# A helical minibinder against a bacterial ABM domain

How do you hold on to a surface where oily and polar groups sit side by side? Our target, a bacterial ABM domain-containing protein, poses that problem. The site is mostly helical, with some strand alongside, and it mixes phenylalanine, valine and isoleucine with threonines, charged side chains and backbone groups. A binder has to cover the nonpolar parts without cutting the polar ones off from partners or water.

Here is the target: MSSPVIVIAQLEAKPEFAPQFRAALDPLIAATLQEAGCLRYQLHQDLDNPHGWMLYEVWESDAALTAHQGQPHFTKFVTTAEPWFAGSTIRRYQPLDA

And here is our starting binder, 70 residues with three helices: MPKVVVRDPQDAMNALLEYARFIRARESEEAEETREYQLRIVEAMARYLEEHGSPEVGESFRRLMEALMQ

Computed backbone of the complex, before any changes:
Amino acid sequence: MSSPVIVIAQLEAKPEFAPQFRAALDPLIAATLQEAGCLRYQLHQDLDNPHGWMLYEVWESDAALTAHQGQPHFTKFVTTAEPWFAGSTIRRYQPLDA
Amino acid sequence: MPKVVVRDPQDAMNALLEYARFIRARESEEAEETREYQLRIVEAMARYLEEHGSPEVGESFRRLMEALMQ
């Protein structure tokens, strides 16, 4: 079995579009949880920024994570939400078993 | 014309955001140069998806984006 990949995706909306951005995350999350390689996909509110969120993600492999970024629900989210984005940072992590 | 390379998930997010900006520009104006850049973005994404995912993922993405450009 390949190693799982951990992803921390930090997303920020422009203040005036935060409600729309937040609402658009729901169909993205619902569809992403149906992907065979998605082990976890959990949204968190940034406690210091009301217009920021963090997705804690676990993918069964790097290939599964890569396939996610080619899915129609991912493309639809990004293209719909583009005018609402203030920023994004996506980092990948390898679990350490110590 | 700028070179487009997608190597990691942040690049992939940035590429799709840029693609979305050019979709909206085309809707408001006629711009042949934006279409060529969009095709470069699609190809860079597809290569990333093929290399780090699978050939099937890359091909499915190309078909999706071709349909969106019609």
């Amino acid at each position: 079995m390949s190693s799982p990949v951990i992803v921390i995706a930090q997303l920020e909306a422009k203040p005036e579009f935060a409600p729309q951005f937040r609402a658009a995350l729901d169909p993205l999350i619902a569809a992403t949880l149906q992907e065979a390689g998605c082990l976890r996909y959990q949204l968190h509110q940034d406690l210091d920024n009301p217009h920021g969120w963090m997705l804690y993600e676990v993918w069964e492999s790097d290939a599964a994570l890569t396939a996610h970024q080619g899915q129609p629900h991912f493309t639809k989210f990004v293209t719909t939400a583009e005018p609402w984005f203030a920023g994004s940072t996506i980092r990948r992590y390898q679990p350490l078993d110590a | 014309m700028p070179k487009v390379v997608v190597r990691d998930p942040q690049d992939a997010m940035n590429a799709l955001l840029e693609y979305a900006r050019f979709i909206r520009a085309r809707e408001s104006e006629e711009a042949e140069e934006t279409r060529e850049y969009q095709l470069r973005i699609v190809e860079a994404m597809a290569r990333y998806l093929e290399e780090h995912g699978s050939p099937e993922v890359g091909e499915s993405f190309r078909r999706l984006m071709e349909a969106l450009m019609q």

The structures and binding effects are all computed, not measured, and they may be mistaken.

In the starting model, the binder's first helix reaches from the target's strand around I90 to its helix around V78 and E82. The second and third helices cover the target from T66 to T75. We compare each variant with the baseline, the best design so far, and carry a change forward only if the variant ranks higher.

## Helices 2 and 3 over the target's T66 and G70

We begin with F61Y, which is predicted to leave affinity about where it is. The binder's F61, in helix 3, rests against the target's G70, and tyrosine does the same. Glycine has no side chain, so either ring can presumably lie close to the backbone. The binder's L64 loses its contact with target T75, at no evident cost. We keep phenylalanine.

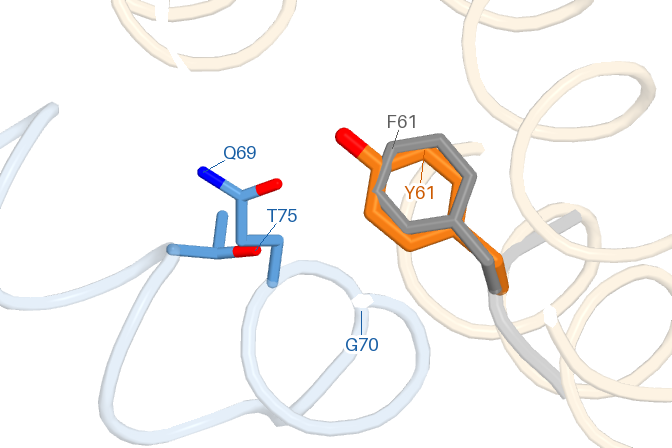
F61Y is shown near target Q69, G70 and T75, with the old side chain in gray, the new one in orange and the target's residues in blue. The close-ups each come from a single predicted structure, whose polar contacts are dashed; the text goes by what most predictions agree on, which may be fewer bonds.

For F61N/L64V, the computed outcome is strongly negative for binding. In the baseline, these helix 3 residues cover the target's G70, P72 and T75, whereas the variant cannot be placed reliably. Trading a ring for a small amide and shortening a leucine probably removes useful nonpolar surface, though we cannot divide the blame.

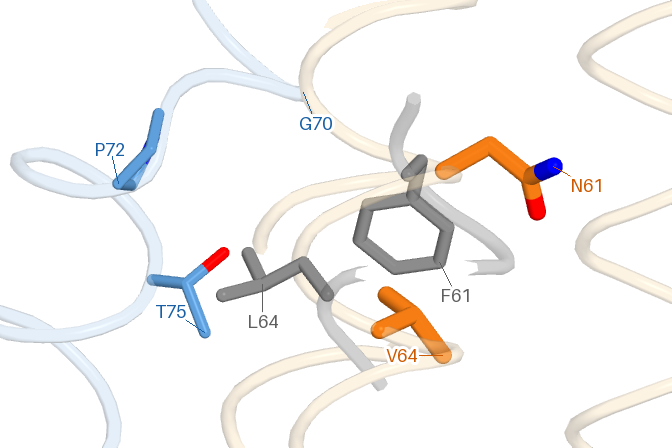
F61N/L64V is laid onto the baseline's pose beside target G70, P72 and T75.

The L49T variant is expected to engage the target far less strongly than the baseline. Leucine reaches from helix 2 to the target's T66 and G70. With threonine there is no dependable model of the complex, but a shorter, more polar residue that is less comfortable in a helix seems a poor fit for that space.

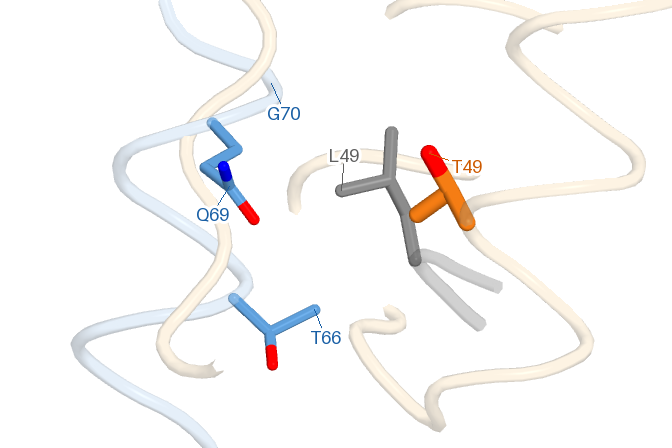
L49T is overlaid on the baseline's pose with target T66, Q69 and G70.

H52Y, by the prediction, probably impairs binding severely. The histidine sits a turn further along helix 2, also against target T66, and the tyrosine variant has no well-defined placement. The larger ring may be hard to accommodate, although we have no new contacts to confirm that.

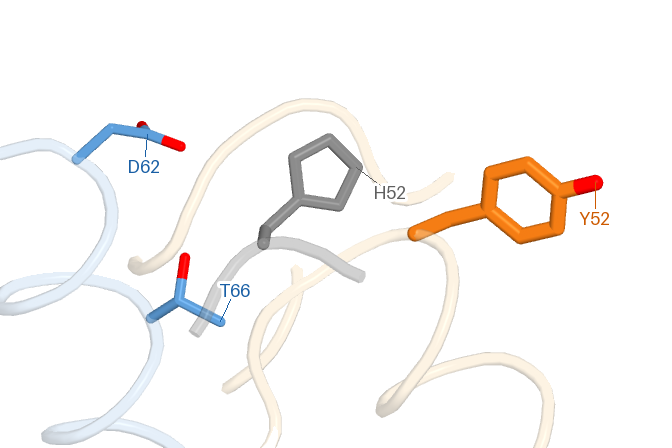
H52Y is set on the baseline's pose next to target D62 and T66.

## Helix 1 along the target's F74 to P83

R24T is predicted to weaken affinity sharply. The binder's R24 forms a salt bridge with target E82, donates a hydrogen bond to the backbone of T79 and leans on P83. The variant's position on the target is uncertain. Threonine gives up length, positive charge and helix preference all at once, and any of these could matter.

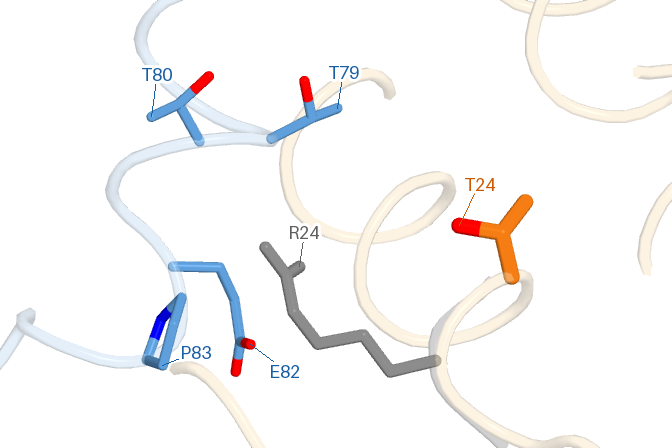
R24T is laid onto the baseline's pose near target T79, T80, E82 and P83.

L16K computes as negative for binding. The leucine, in the middle of helix 1, lies against the target's F74 and V78, and with lysine we get no trustworthy arrangement. The likely difficulty is putting a charge, which prefers water, against a hydrophobic patch.

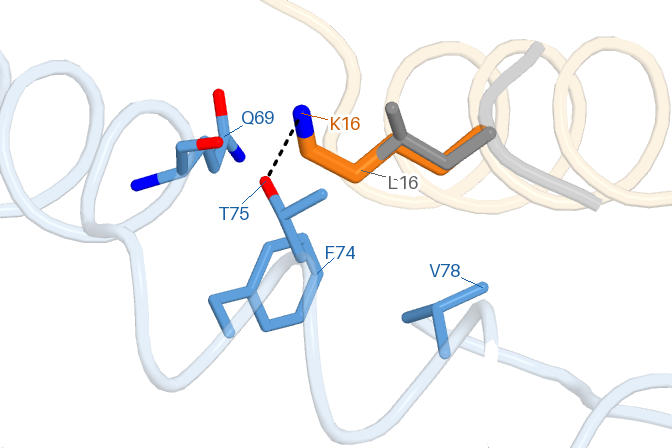
L16K is shown with target Q69, F74, T75 and V78.

The R24S variant is modelled as engaging the target much less strongly than the baseline. Again we give up the arginine that meets target T79, E82 and P83, and again no clear binding mode emerges. Serine is unbranched, so threonine's branching cannot be the whole explanation. Both replacements are short, neutral and poor at supporting a helix.

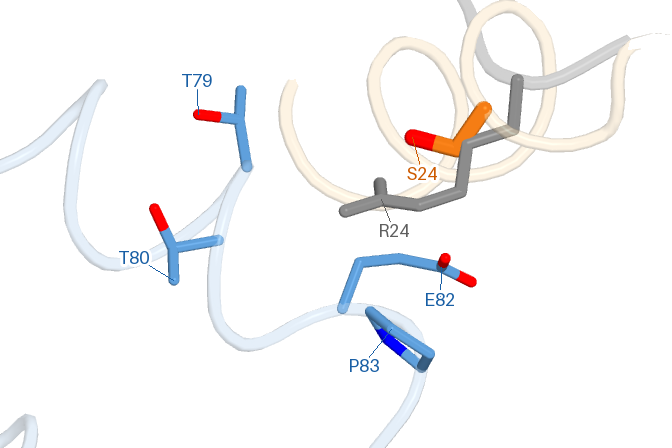
R24S is overlaid on the baseline's pose with target T79, T80, E82 and P83.

## Helix 2 beside the target's A67

G53A probably improves binding, according to the calculation. The binder's glycine only grazes target A63 and T66, while alanine settles against T66 and A67. Its methyl group plausibly fills a small gap, and alanine also tends to steady a helix better than glycine does. G53A joins the baseline.

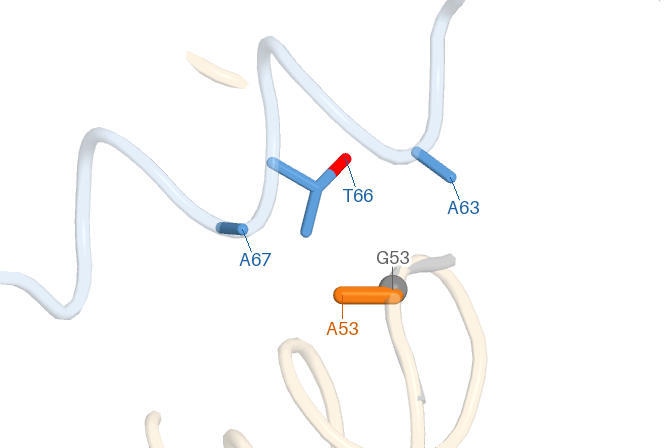
G53A is shown beside target A63, T66 and A67.

## The binding face of helix 1 and its neighbours

R21Q is predicted to reduce affinity greatly. In the current baseline, this helix 1 arginine lies against target E82, and in the starting model it also formed a salt bridge there. The glutamine variant has no reliable placement. Since glutamine is fairly long and polar but neutral, we might infer that positive charge is valuable near that glutamate.

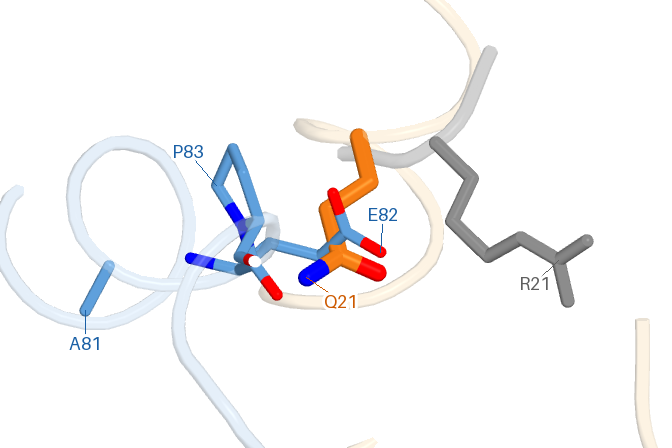
R21Q is set on the baseline's pose near target A81, E82 and P83.

For P9D/L16V, the computed effect on binding is strongly negative. The binder's P9 touches target L65 and R92, with a backbone hydrogen bond to Q69, while its L16 covers target F74 and V78. The new contacts are uncertain. Aspartate may be costly to bury and valine may be too short, but the pair does not tell us which matters.

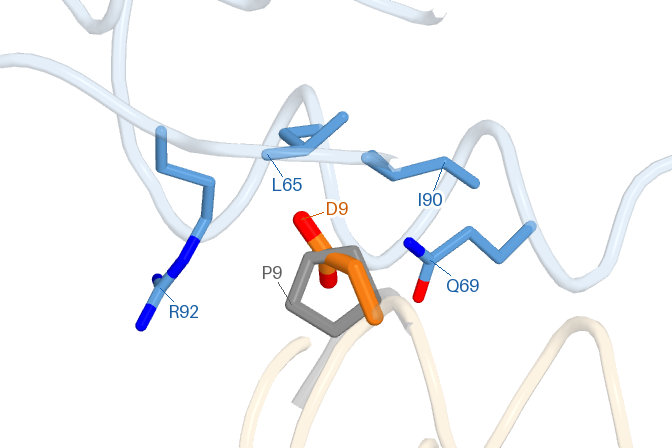
P9D is shown with target L65, Q69, I90 and R92.

The L16E/F61I variant is expected to hold the target far more weakly than the baseline. It alters the residues facing target F74, V78 and G70, and it yields no convincing complex. Glutamate brings a charge to the hydrophobic patch, as lysine did, though losing the flat ring from helix 3 could contribute too.

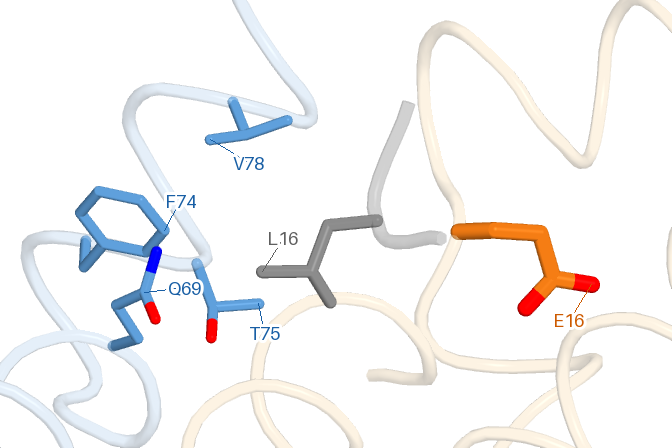
L16E is laid onto the baseline's pose beside target Q69, F74, T75 and V78.

M13F probably makes little difference to predicted binding. The helix 1 methionine nestles among the target's F74, V78, F85 and I90. Phenylalanine keeps those neighbours and also reaches target S88, to which the binder's Q10 gains a hydrogen bond. The pocket seems to accept a ring, but the added contacts bring no clear benefit, so methionine stays.

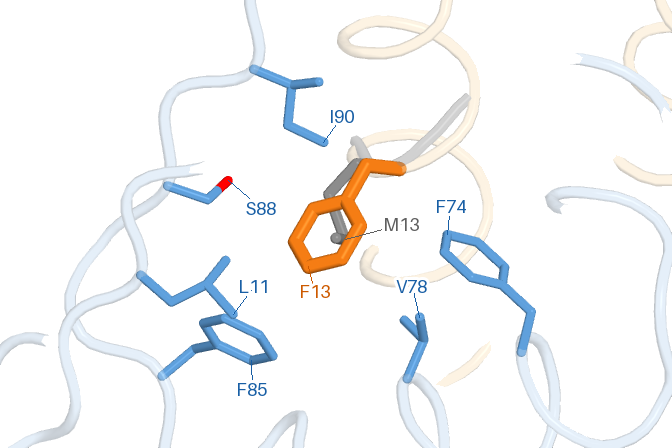
M13F is shown among target L11, F74, V78, F85, S88 and I90.

A12Y/L64F is predicted to cost a great deal of affinity. The binder's A12, in helix 1, sits against target Q69, and its L64, in helix 3, against target P72. With aromatic rings at both positions, the binder has no settled placement. Crowding is a reasonable guess, and either ring might cause it.

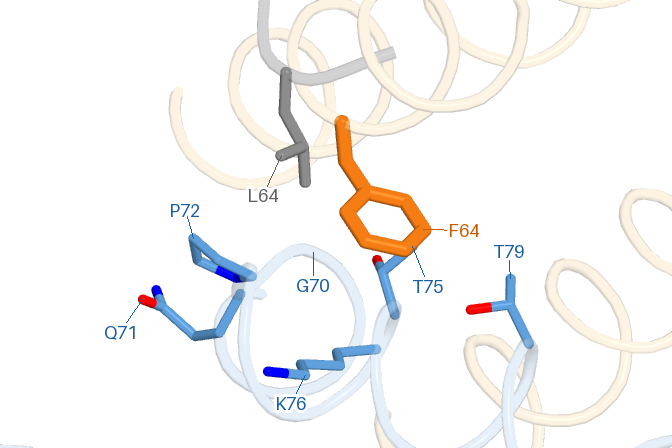
L64F is overlaid on the baseline's pose with target G70, Q71, P72, T75, K76 and T79.

M13W/Y48H computes as heavily negative for binding. In the baseline, M13 occupies the hydrophobic pocket, while Y48 in helix 2 touches target T66 and hydrogen-bonds to Q69. We cannot trust any contacts for the variant. Tryptophan may overfill a pocket that accepts phenylalanine, or histidine may fall short of tyrosine's reach, or both.

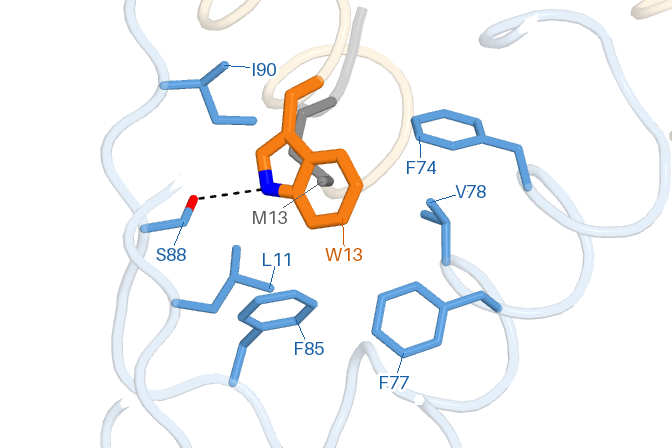
M13W is shown among target L11, F74, F77, V78, F85, S88 and I90.

## The loop after helix 1 and the rim at the target's T79

The E29G variant is predicted to engage the target more strongly than the baseline. This binder residue lies in a loop, and neither glutamate nor glycine makes a lasting contact with the target, so the contacts do not explain the gain. Glycine might ease the turn, or losing a negative charge might help. We carry E29G forward alongside G53A.

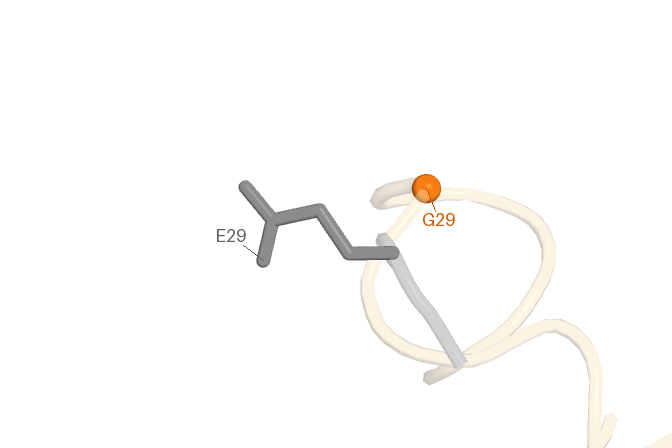
E29G is shown with the old binder laid onto the new pose and no target residue close enough to draw.

R24K/L68E, in the model, probably improves binding. Lysine holds none of arginine's contacts with target T79, E82 and P83. In helix 3, L68 only brushed target T75, and glutamate has no persistent partner on the target. Elsewhere, the binder's Y19 and I23 come to rest on target T79, while its P9 loses target L65 and its L64 loses target T75.

So the salt bridge from position 24 appears dispensable, at least in this combination. Unlike serine and threonine, lysine remains long, positive and comfortable in a helix, which may explain the difference. Neither change is tested alone, so neither gets the credit, and both enter the baseline.

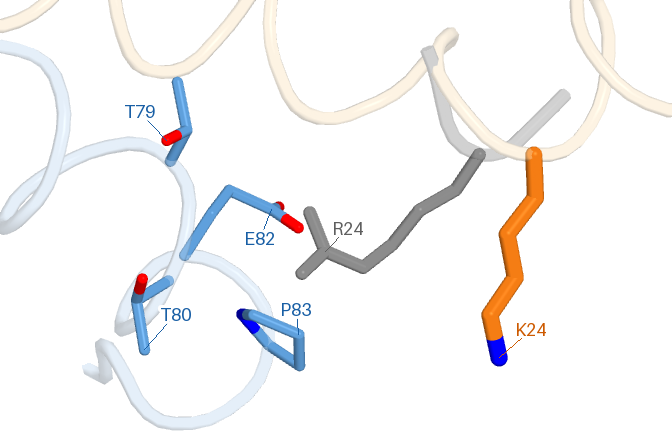
R24K is shown near target T79, T80, E82 and P83.

## The pocket between the target's V78 and I90

M13L is predicted to leave affinity essentially unchanged. Methionine here touches target F74, V78 and I90, and leucine exchanges F74 for F85. The binder's P9 regains target L65, while its Q10 loses a hydrogen bond to the backbone of target S88. These small trades may offset one another, and we keep methionine.

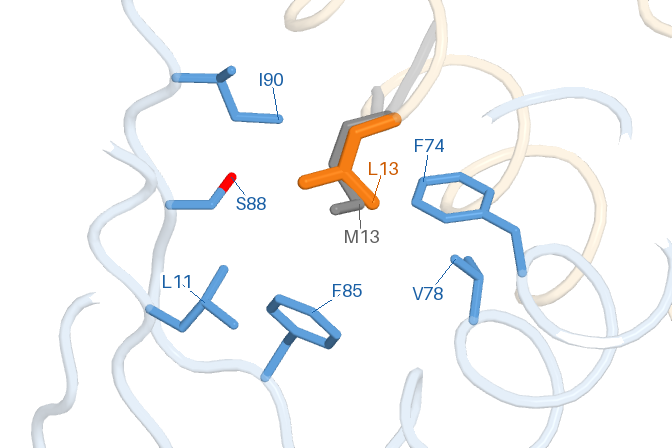
M13L is shown among target L11, F74, V78, F85, S88 and I90.

## The whole interface

The best design of the series is R24K/E29G/G53A/L68E. It ranks far above the start in predicted binding, and its interface is modelled with confidence.

Its sequence is: MPKVVVRDPQDAMNALLEYARFIKARESGEAEETREYQLRIVEAMARYLEEHASPEVGESFRRLMEAEMQ

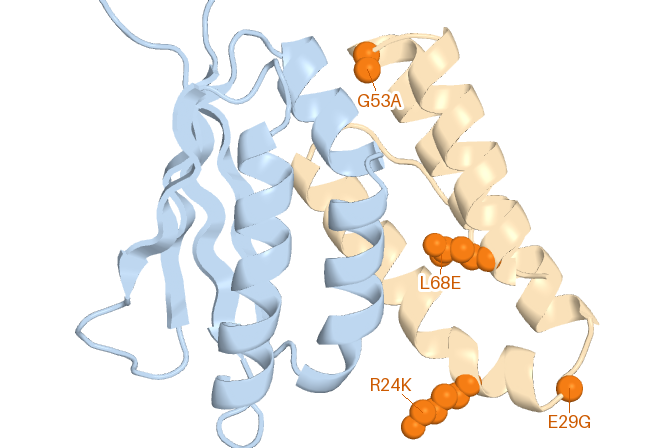
The final complex is shown with the target in pale blue, the binder in pale orange and the side chains that differ from the start as orange spheres.

What does this target want from a binder? On helix 1, the predictions favor a hydrophobic ridge of M13, L16 and L17 against the target's F74, V78, F85 and I90. Position 13 takes methionine, leucine or phenylalanine about equally, while position 16 does best as leucine among the residues tried. At one end of the ridge, the binder's P9 and A12 meet target Q69, and its Q10 hydrogen-bonds to the target's strand backbone, though none is tested alone. At the other end, near target E82, the predictions favor long, positive side chains: arginine at 21, and arginine or lysine at 24, the lysine tried only with L68E.

On helices 2 and 3, they favor a close fit over the target's T66 to T75: tyrosine at 48, leucine at 49, histidine at 52, alanine rather than glycine at 53, phenylalanine or tyrosine at 61, and leucine at 64. The evidence for 48 and 64 comes only from paired changes. Away from the contacts, they prefer glycine to glutamate at loop position 29.

The things to avoid in the binder, by these predictions, are a charge at 16, a neutral amide at 21, a short polar residue at 24 or 49, and tyrosine at 52. More tentatively, they also count against added bulk at 12 and 64.